Side-chain swaps in an antibody against ribosomal protein uS8

This site on Escherichia coli uS8, a protein of the small ribosomal subunit, poses a mixed chemical problem. An exposed loop sets methionine, valine and leucine among charged residues, with a strand surface and two helical arginines nearby. A binder has to cover the greasy parts without leaving polar groups buried and unpaired.

The target sequence was: MSMQDPIADMLTRIRNGQAANKAAVTMPSSKLKVAIANVLKEEGFIEDFKVEGDTKPELELTLKYFQGKAVVESIQRVSRPGLRIYKRKDELPKVMAGLGIAVVSTSKGVMTDRAARQAGLGGEIICYVA

The starting antibody Fv was: VH: QVQLVQSGAEVKKPGASVKVSCKAFGYTSRVYVIHWVRQAPGQGLEWVGWIGMSKDKTNYAQKFQGRVTMTRDTSISTAYMELSRLRSDDTAVYYCARNDVFQLYFDIWGQGTMVTVSS VL: DIQMTQSPSSVSASVGDRVTIACRASESVGIYLNWYQQRPGKAPQLLIYAASTLQSGVPSRFSGSGSGTDFTLTINSLQPEDFATYYCQQLDELRSTFGGGTKLEIK

Predicted complex (target, then binder):
């Protein structure tokens, strides 16, 4: 258990997989990773995801490309273990639709900055995706 | 250090066009847009529009719709603003400014380009 | 587009004074309101973003407050380098508008 930031590892695997033109990337599954994957899918940054396996479930993300280029141009970890970044509902990043999202962990689940603002929720800023 | 360097001053006659460049220097992994803002002598700041440096999108202030065209050349990290059918009241300093798409402010400004329109 | 109204248009003040500049938006902008300082012959520089957050390197004598439609910039204990023009800015859906500016002059 040398992994100190499994979410940073997830984002790095996405970034590296796209740079290598891979169809998919895999990683150990977790509830938080699945929640992030769902936001990425709903926002069109990945094609799909699935969880397989009994004793050590694996999360597989199907990477998305458009006209030969990776759809995710930038994906950056924001909050980290040891230096967490929380924002109130009125301090959330406000990203224009079509230019990117901020992924926010709220009391009502993991969602985009826009969805969190509409729900009147603040939370932890997990990552920026564009 | 990231900086924005603009093309030199221009003198134009009414009815002509002008094209101002804005080149980004320095490393950045940020996804950003370039805004254009002008300032007539002795006057305030007036937003002209923006162009995406990653995604090919533009957005223009209503006042300039139909006269302004923003383009970019991503291979040299350069944005362009072209203003056509110039009038004397287009005389201004034209600034470019960087906006990280995850933030709602202009963090880096170019030095400005003076455009003078006179008969 | 959202209109930004800034007052006063100019202020005459002395070193050491406290100055307050107001900015009003025609519609709510939440906290997404910025302040820029522009010295003569120079490009504007960011002072404050998100209504009240100081940009790195900005002296603590500057402060911002407000939300919704009404905002203020306050300079406590004016210094000689603070004599400049100040602009508020909103950036809704990346469509920016600026206030008309407030020129701060030495008395």
């Amino acid at each position: 258990m040398s992994m100190q930031d499994p979410i940073a590892d997830m984002l790095t695997r996405i970034r590296n997989g796209q740079a290598a033109n891979k169809a998919a990337v895999t990683m150990p599954s977790s509830k938080l990773k699945v929640a992030i994957a769902n936001v990425l899918k709903e926002e069109g940054f990945i094609e799909d995801f699935k969880v397989e396996g009994d004793t050590k479930p694996e999360l597989e993300l199907t990477l998305k490309y458009f006209q030969g280029k990776a759809v995710v141009e930038s994906i950056q970890r924001v909050s980290r273990p040891g230096l967490r970044i929380y924002k109130r509902k009125d301090e959330l990043p406000k990203v224009m639709a079509g230019l990117g999202i901020a992924v926010v962990s709220t009391s009502k689940g993991v969602m985009t900055d826009r969805a969190a603002r509409q729900a009147g929720l603040g939370g932890e800023i997990i990552c920026y995706v564009a | 250090q990231v900086q924005l360097v603009q093309s030199g001053a221009e003198v134009k006659k009414p009815g002509a066009s002008v094209k101002v460049s804005c080149k980004a220097f320095g490393y950045t992994s940020r996804v950003y847009v370039i805004h254009w803002v002008r300032q007539a002598p002795g006057q305030g700041l007036e937003w002209v529009g923006w162009i995406g440096m990653s995604k090919d999108k533009t957005n223009y202030a209503q006042k300039f719709q139909g006269r302004v065209t923003m383009t970019r050349d991503t291979s040299i990290s350069t944005a362009y603003m072209e203003l056509s059918r110039l009038r004397s009241d287009d005389t201004a300093v034209y600034y470019c400014a960087r906006n990280d798409v995850f933030q709602l402010y202009f963090d880096i400004w170019g030095q400005g380009t003076m455009v003078t329109v006179s008969s | 587009d959202i209109q930004m109204t800034q007052s006063p248009s100019s202020v005459s003040a002395s070193v050491g004074d406290r100055v307050t500049i107001a900015c009003r938006a025609s519609e709510s902008v939440g906290i997404y309101l910025n302040w820029y300082q522009q010295r003569p012959g120079k490009a504007p520089q960011l002072l404050i973003y998100a209504a009240s957050t100081l940009q790195s390197g900005v002296p603590s004598r500057f402060s911002g407050s407000g939300s919704g439609t009404d905002f203020t910039l306050t300079i406590n204990s004016l210094q000689p380098e603070d004599f400049a023009t100040y602009y508020c800015q909103q950036l809704d859906e990346l469509r920016s508008t600026f206030g008309g500016g407030t020129k701060l002059e030495i008395k």

All structures and binding changes here were computed, not observed. Numbering is sequential along each chain. Antibody residues are marked heavy or light, and all others belong to the target.

At the start, heavy Phe102 in CDR-H3 lay against Val95 and the strand residues Tyr128, Val129 and Ala130. Heavy Trp50 and light Leu94 covered Met96, while heavy Lys55 and heavy Val101 met Leu99. In CDR-L3, light Asp92 formed a salt bridge with Lys94, and light Glu93 with Arg114. Each mutant was built on the best design so far and compared with it.

The first mutant, heavy K55W + light Y32K, showed a steep decline in predicted affinity. Heavy Lys55 had rested on Gly98 and Leu99, and light Tyr32 had touched Lys94 and hydrogen-bonded to the Leu92 backbone. The mutant could not be placed reliably, so repulsion between the new lysine and Lys94 remained a guess.

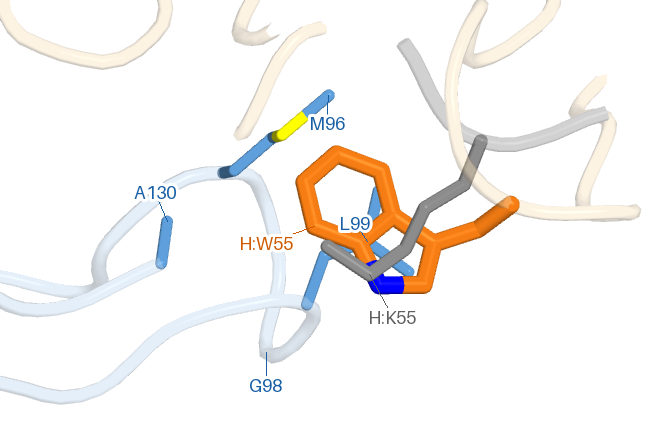
Heavy K55W near Gly98 and Leu99, with the old side chain gray, the new one orange and target residues blue. Throughout, dashed lines are the polar contacts of just the one model drawn; some don't hold up in repeat predictions, and the text doesn't count them.

With heavy V31H + heavy F102Y, computed binding was far down. Heavy Val31 had touched Glu73 and Ala130, next to the patch under heavy Phe102. Both swaps added size and polarity, perhaps too much for that surface, but no trustworthy structure emerged.

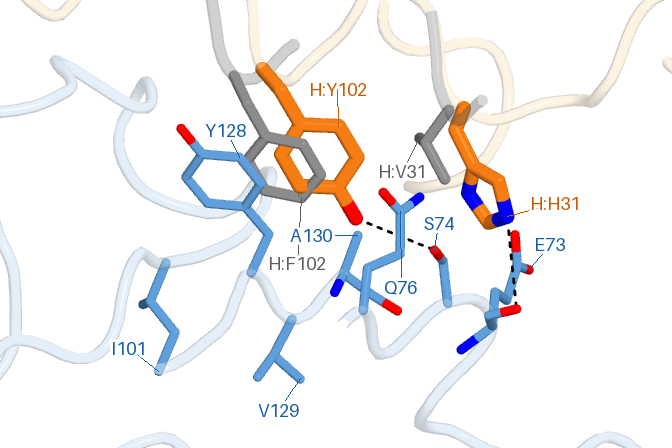
Heavy V31H + heavy F102Y with Glu73, Tyr128, Val129 and Ala130.

Heavy V31F + heavy F102W was predicted to bind much more loosely. Again the model settled on no arrangement. These replacements were largely nonpolar, which suggested that bulk itself might be a problem around Ala130.

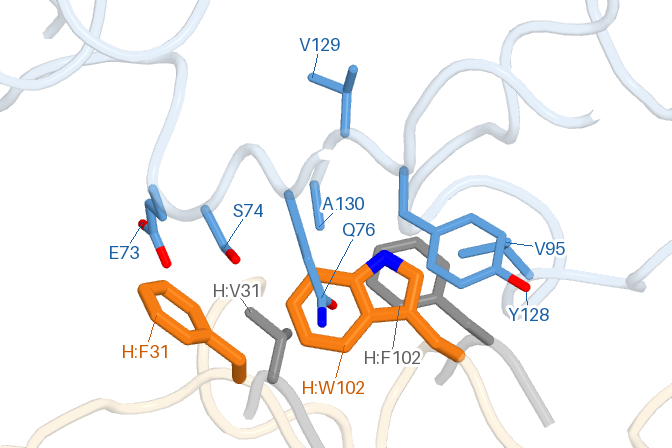
Heavy V31F + heavy F102W with Glu73, Val95, Tyr128 and Ala130.

Given light E93F + light L94Y, the model expected diminished binding. Light Phe93 lay against Lys94 and Arg117 and made a backbone hydrogen bond with Ala97, while light Tyr94 touched Ala97 where the leucine had covered Met96. The salt bridges to Arg114 and Lys94 both disappeared, and the new packing probably failed to repay the losses.

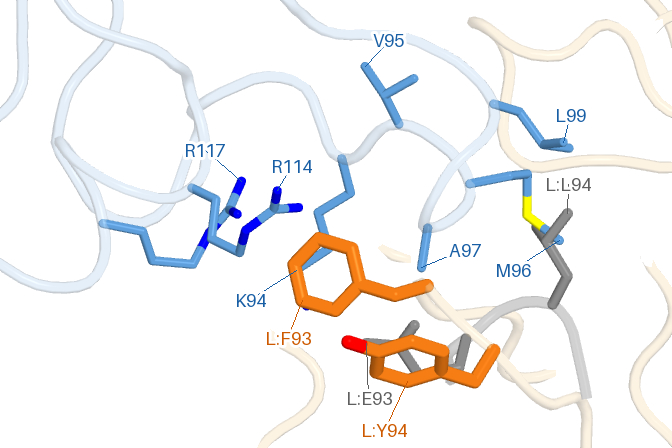
Light E93F + light L94Y among Lys94, Met96, Ala97, Arg114 and Arg117.

For heavy V31F + heavy V101M, predicted affinity worsened sharply. The valines had met Glu73 and Ala130 in one case and Leu99 in the other. Larger replacements may have crowded these spots, though there was no dependable complex to inspect.

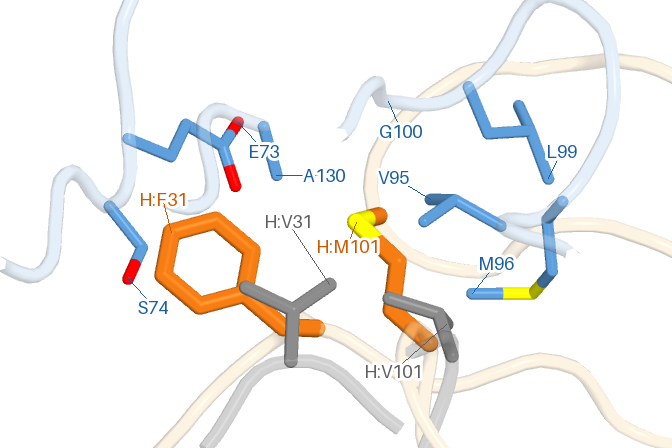
Heavy V31F + heavy V101M with Glu73, Met96, Leu99 and Ala130.

Light Y32W + light L94Y brought an improvement in predicted affinity, and both swaps were kept. Light Trp32 gave up the tyrosine's bond to Leu92 but spread across Glu91 and Lys94. Light Tyr94 exchanged the leucine's Met96 contact for Ala97 and a hydrogen bond to Arg114, while heavy Val33 and heavy Asn99 closed in on Met96.

These gains apparently outweighed losing the bond from heavy Ser54 to Glu73 and the bridge from light Asp92 to Lys94. Light L94Y had now appeared in a loss and a gain, so its partner swap evidently mattered.

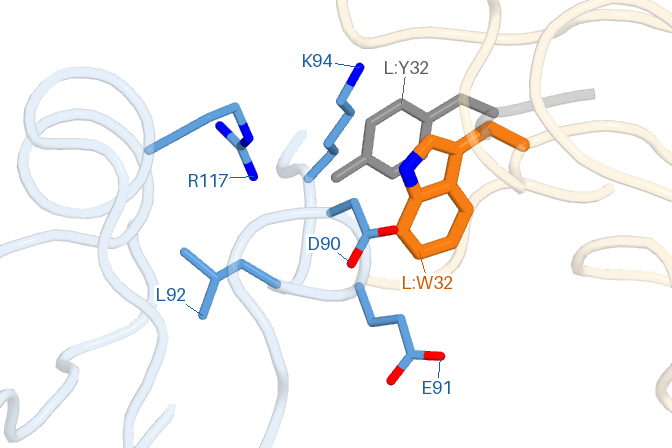
Light Y32W beside Glu91, Leu92 and Lys94.

Heavy N99V + light E93Y sent modelled binding far below the best design so far. Heavy Asn99 had touched Met96, and light Glu93 had run along Lys94, Met96 and Ala97, pairing with the lysine. Removing that charge was a plausible cause, but the mutant's placement was too uncertain to tell.

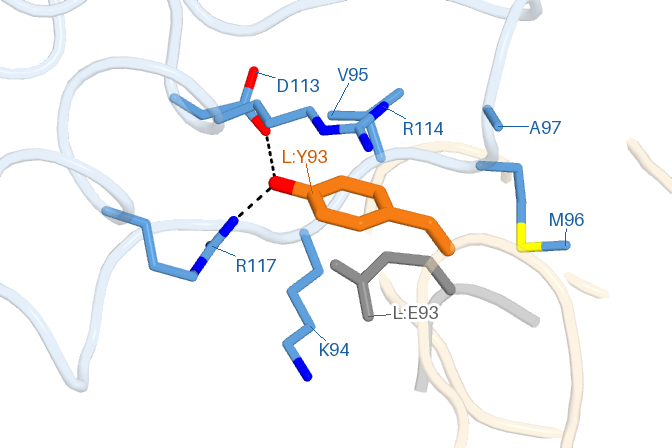
Light E93Y with Lys94, Met96, Ala97 and Arg114.

Heavy W50S + heavy V101M came out as a much looser binder in the prediction. Heavy Trp50 had covered Met96 and Leu99, whereas serine only grazed Met96. Heavy Met101 reached Val95 and Leu99 but lacked the valine's backbone hydrogen bond with Met96. Heavy Asn99 also let go, so uncovering Met96 probably explained much of the drop.

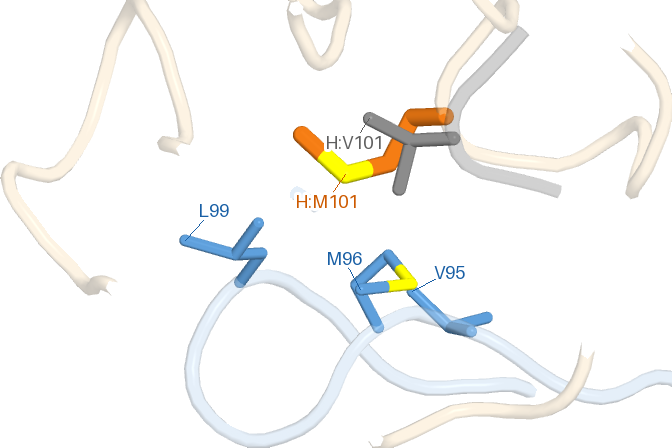
Heavy V101M beside Val95, Met96 and Leu99.

Given heavy V33A + heavy N99F, the model expected greatly diminished binding. The alanine withdrew from Met96, while the phenylalanine still touched it. The light chain gained hydrogen bonds to the Asp90 and Leu92 backbones, but heavy Val101 lost its bond to Met96 and light Glu93 its bridge to Lys94. The new ring may have wedged the two backbones apart at Met96.

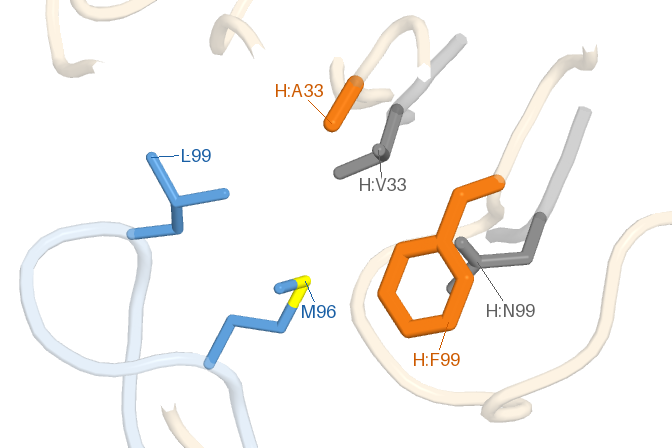
Heavy V33A + heavy N99F with Met96 and Leu99.

With heavy V33M + light Y94W, predicted affinity was roughly maintained, and neither swap was kept. Heavy Met33 reached Leu99 as well as Met96. Light Trp94 stayed on Ala97 without the tyrosine's bond to Arg114, and light Glu93 lost its bridge to Lys94. Added packing and lost polar contacts seemed to cancel.

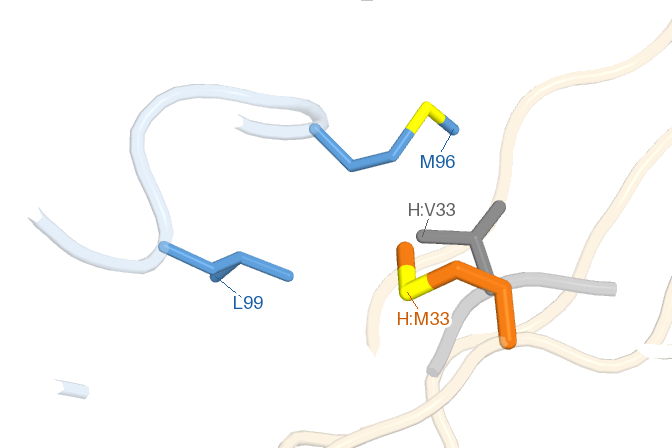
Heavy V33M beside Met96 and Leu99.

Heavy V33W + heavy K57T produced a large decline in computed affinity. The tryptophan extended beyond Met96 to Val95 and Leu99, but the threonine gave up most of the lysine's hold on Ala97, Gly98 and Leu99. The backbone bond from heavy Val101 to Met96 vanished again, suggesting that extra bulk could not replace a well-seated loop.

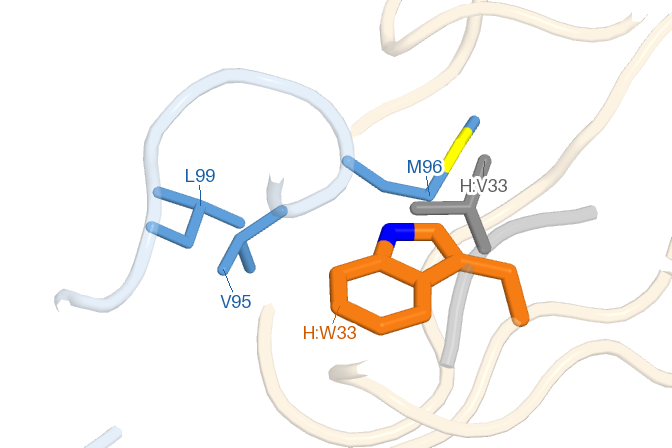
Heavy V33W with Val95, Met96 and Leu99.

For heavy F102Q + light D92Y, predicted binding was far down, and no convincing complex formed. Light Asp92 had only brushed Met96, whereas heavy Phe102 had covered Val95 and the strand. Losing that hydrophobic ring seemed the likelier cause, although the swaps were not separated.

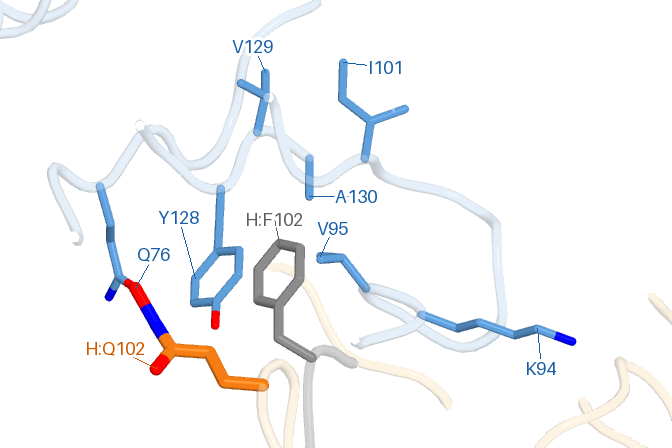
Heavy F102Q with Val95, Tyr128, Val129 and Ala130.

Heavy V33A + heavy L104Q was predicted to bind more tightly and became the best design so far. Heavy Leu104 had simply leaned on Lys94; glutamine kept that contact and added a hydrogen bond to its backbone, which a leucine side chain cannot offer. Heavy Ala33 eased away from Met96, and light Glu93 lost its bridge to Lys94.

Light Ile31 and light Trp32 also bonded to the Asp90 and Leu92 backbones, as in the earlier mutant containing heavy V33A. The smaller residue may have let the target loop settle against the light chain, this time with the backbone bond to Met96 intact.

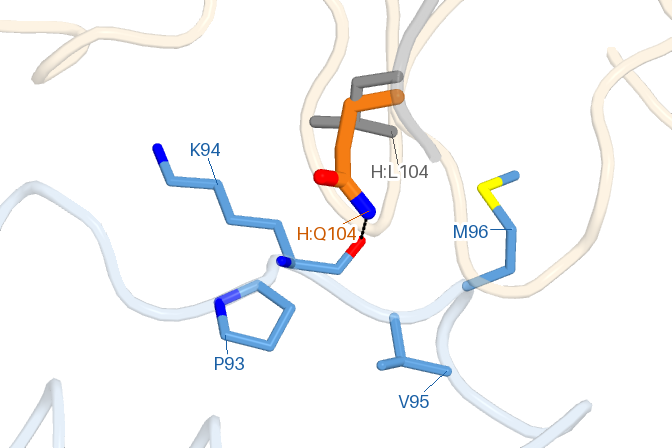
Heavy L104Q beside Pro93, Lys94 and Val95.

Given heavy F102Y + light Y94P, the model expected much weaker binding. Heavy Tyr102 kept the phenylalanine's contacts and added a hydrogen bond to the Ala130 backbone. Light Pro94, however, abandoned Ala97 and Arg114, and neighboring light Glu93 lost its backbone bond with Ala97. Proline probably distorted CDR-L3, but heavy F102Y, now present in two large losses, could not be cleared.

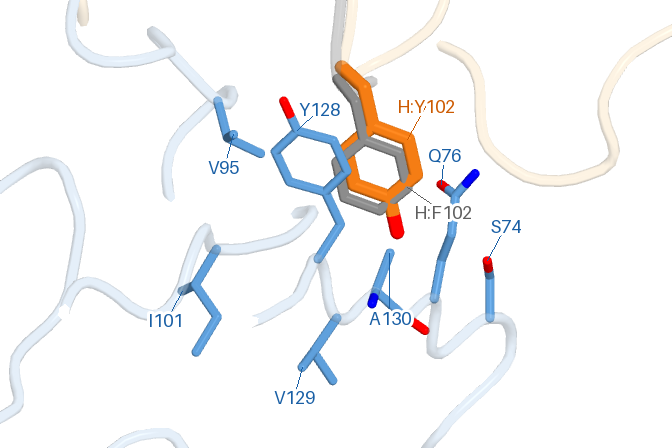
Heavy F102Y with Val95, Tyr128, Val129 and Ala130.

With heavy K55L + heavy K57F, predicted affinity worsened. Heavy position 55 made only glancing contacts before and after, and heavy Phe57 added Gly98 to the lysine's contact with Leu99. The contacts did not explain this result.

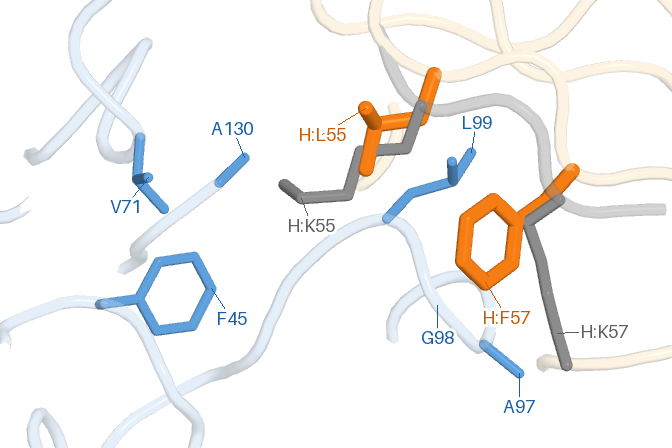
Heavy K55L + heavy K57F near Gly98 and Leu99.

Heavy R30Y + light E93W gave a steep decline in modelled affinity. Heavy Arg30 had paired with Glu73, despite sitting near the like-charged Lys69, and tyrosine hardly reached that glutamate. Light Glu93 had by now bridged to Arg114 and Arg117. Tryptophan touched both and kept the Ala97 backbone bond, but its packing apparently could not make up for the lost salt bridges.

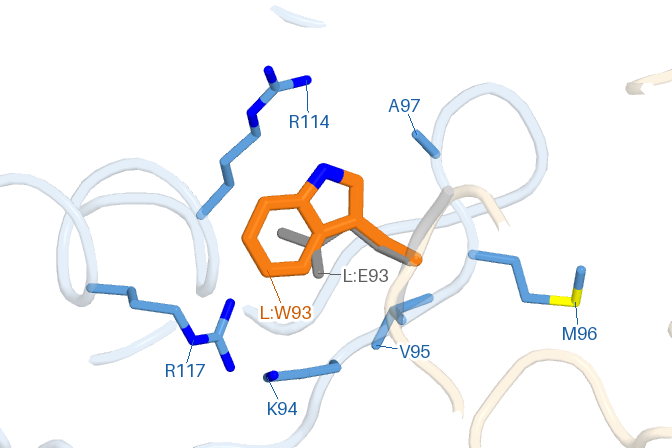
Light E93W among Lys94, Ala97, Arg114 and Arg117.

With heavy D100N + heavy V101I, predicted binding was up, and both swaps were kept. Heavy Ile101 preserved the valine's backbone bond and Leu99 contact while adding packing against Met96. Unlike methionine, isoleucine retains valine's branching near the backbone, which may have suited this space. Heavy position 100 had no lasting target contact in either form, though removing its charge could have helped indirectly.

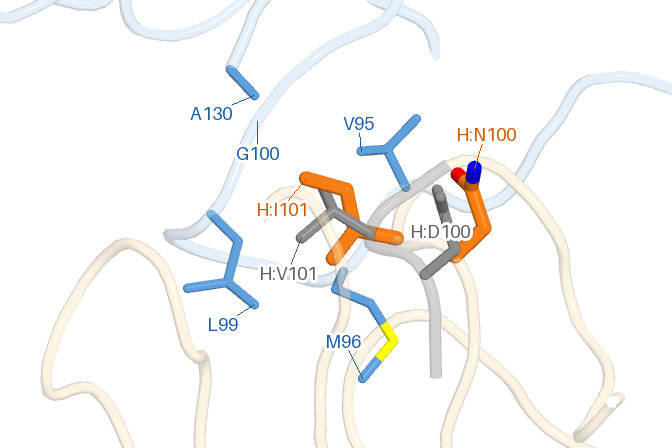
Heavy D100N + heavy V101I with Val95, Met96 and Leu99.

That mutant was the best overall, with predicted binding far better than the start. It carried heavy V33A + D100N + V101I + L104Q and light Y32W + L94Y, and its interface was modelled with confidence.

Its sequence was: VH: QVQLVQSGAEVKKPGASVKVSCKAFGYTSRVYAIHWVRQAPGQGLEWVGWIGMSKDKTNYAQKFQGRVTMTRDTSISTAYMELSRLRSDDTAVYYCARNNIFQQYFDIWGQGTMVTVSS VL: DIQMTQSPSSVSASVGDRVTIACRASESVGIWLNWYQQRPGKAPQLLIYAASTLQSGVPSRFSGSGSGTDFTLTINSLQPEDFATYYCQQLDEYRSTFGGGTKLEIK

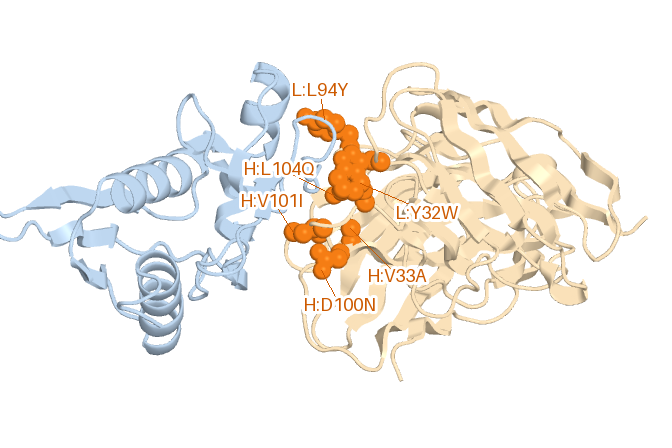
The whole final complex, with the target pale blue, the antibody pale orange and side chains that differ from the start as orange spheres.

Taken together, the predictions favored a binder that held the target loop by its backbone: light Ile31 at Asp90, light Trp32 at Leu92, heavy Gln104 at Lys94, heavy Ile101 at Met96 and light Glu93 at Ala97. They favored a fitted hydrophobic center, with a broad aromatic at heavy 50 and a branched aliphatic at heavy 101 over Met96 and Leu99, phenylalanine at heavy 102 against the strand, and compact residues at heavy 33 and 99. At the rim they preferred polar partners, namely arginine at heavy 30 for Glu73, an acid at light 93 for Arg114 and Arg117, and tyrosine at light 94 for Arg114.

Because the swaps came in pairs, each single preference remained an inference. The predictions nonetheless argued against rings at heavy 31, 33 or 99, replacing heavy Phe102 or the lysines at heavy 55 and 57, shrinking heavy Trp50, putting proline at light 94, and trading salt bridges for aromatic bulk.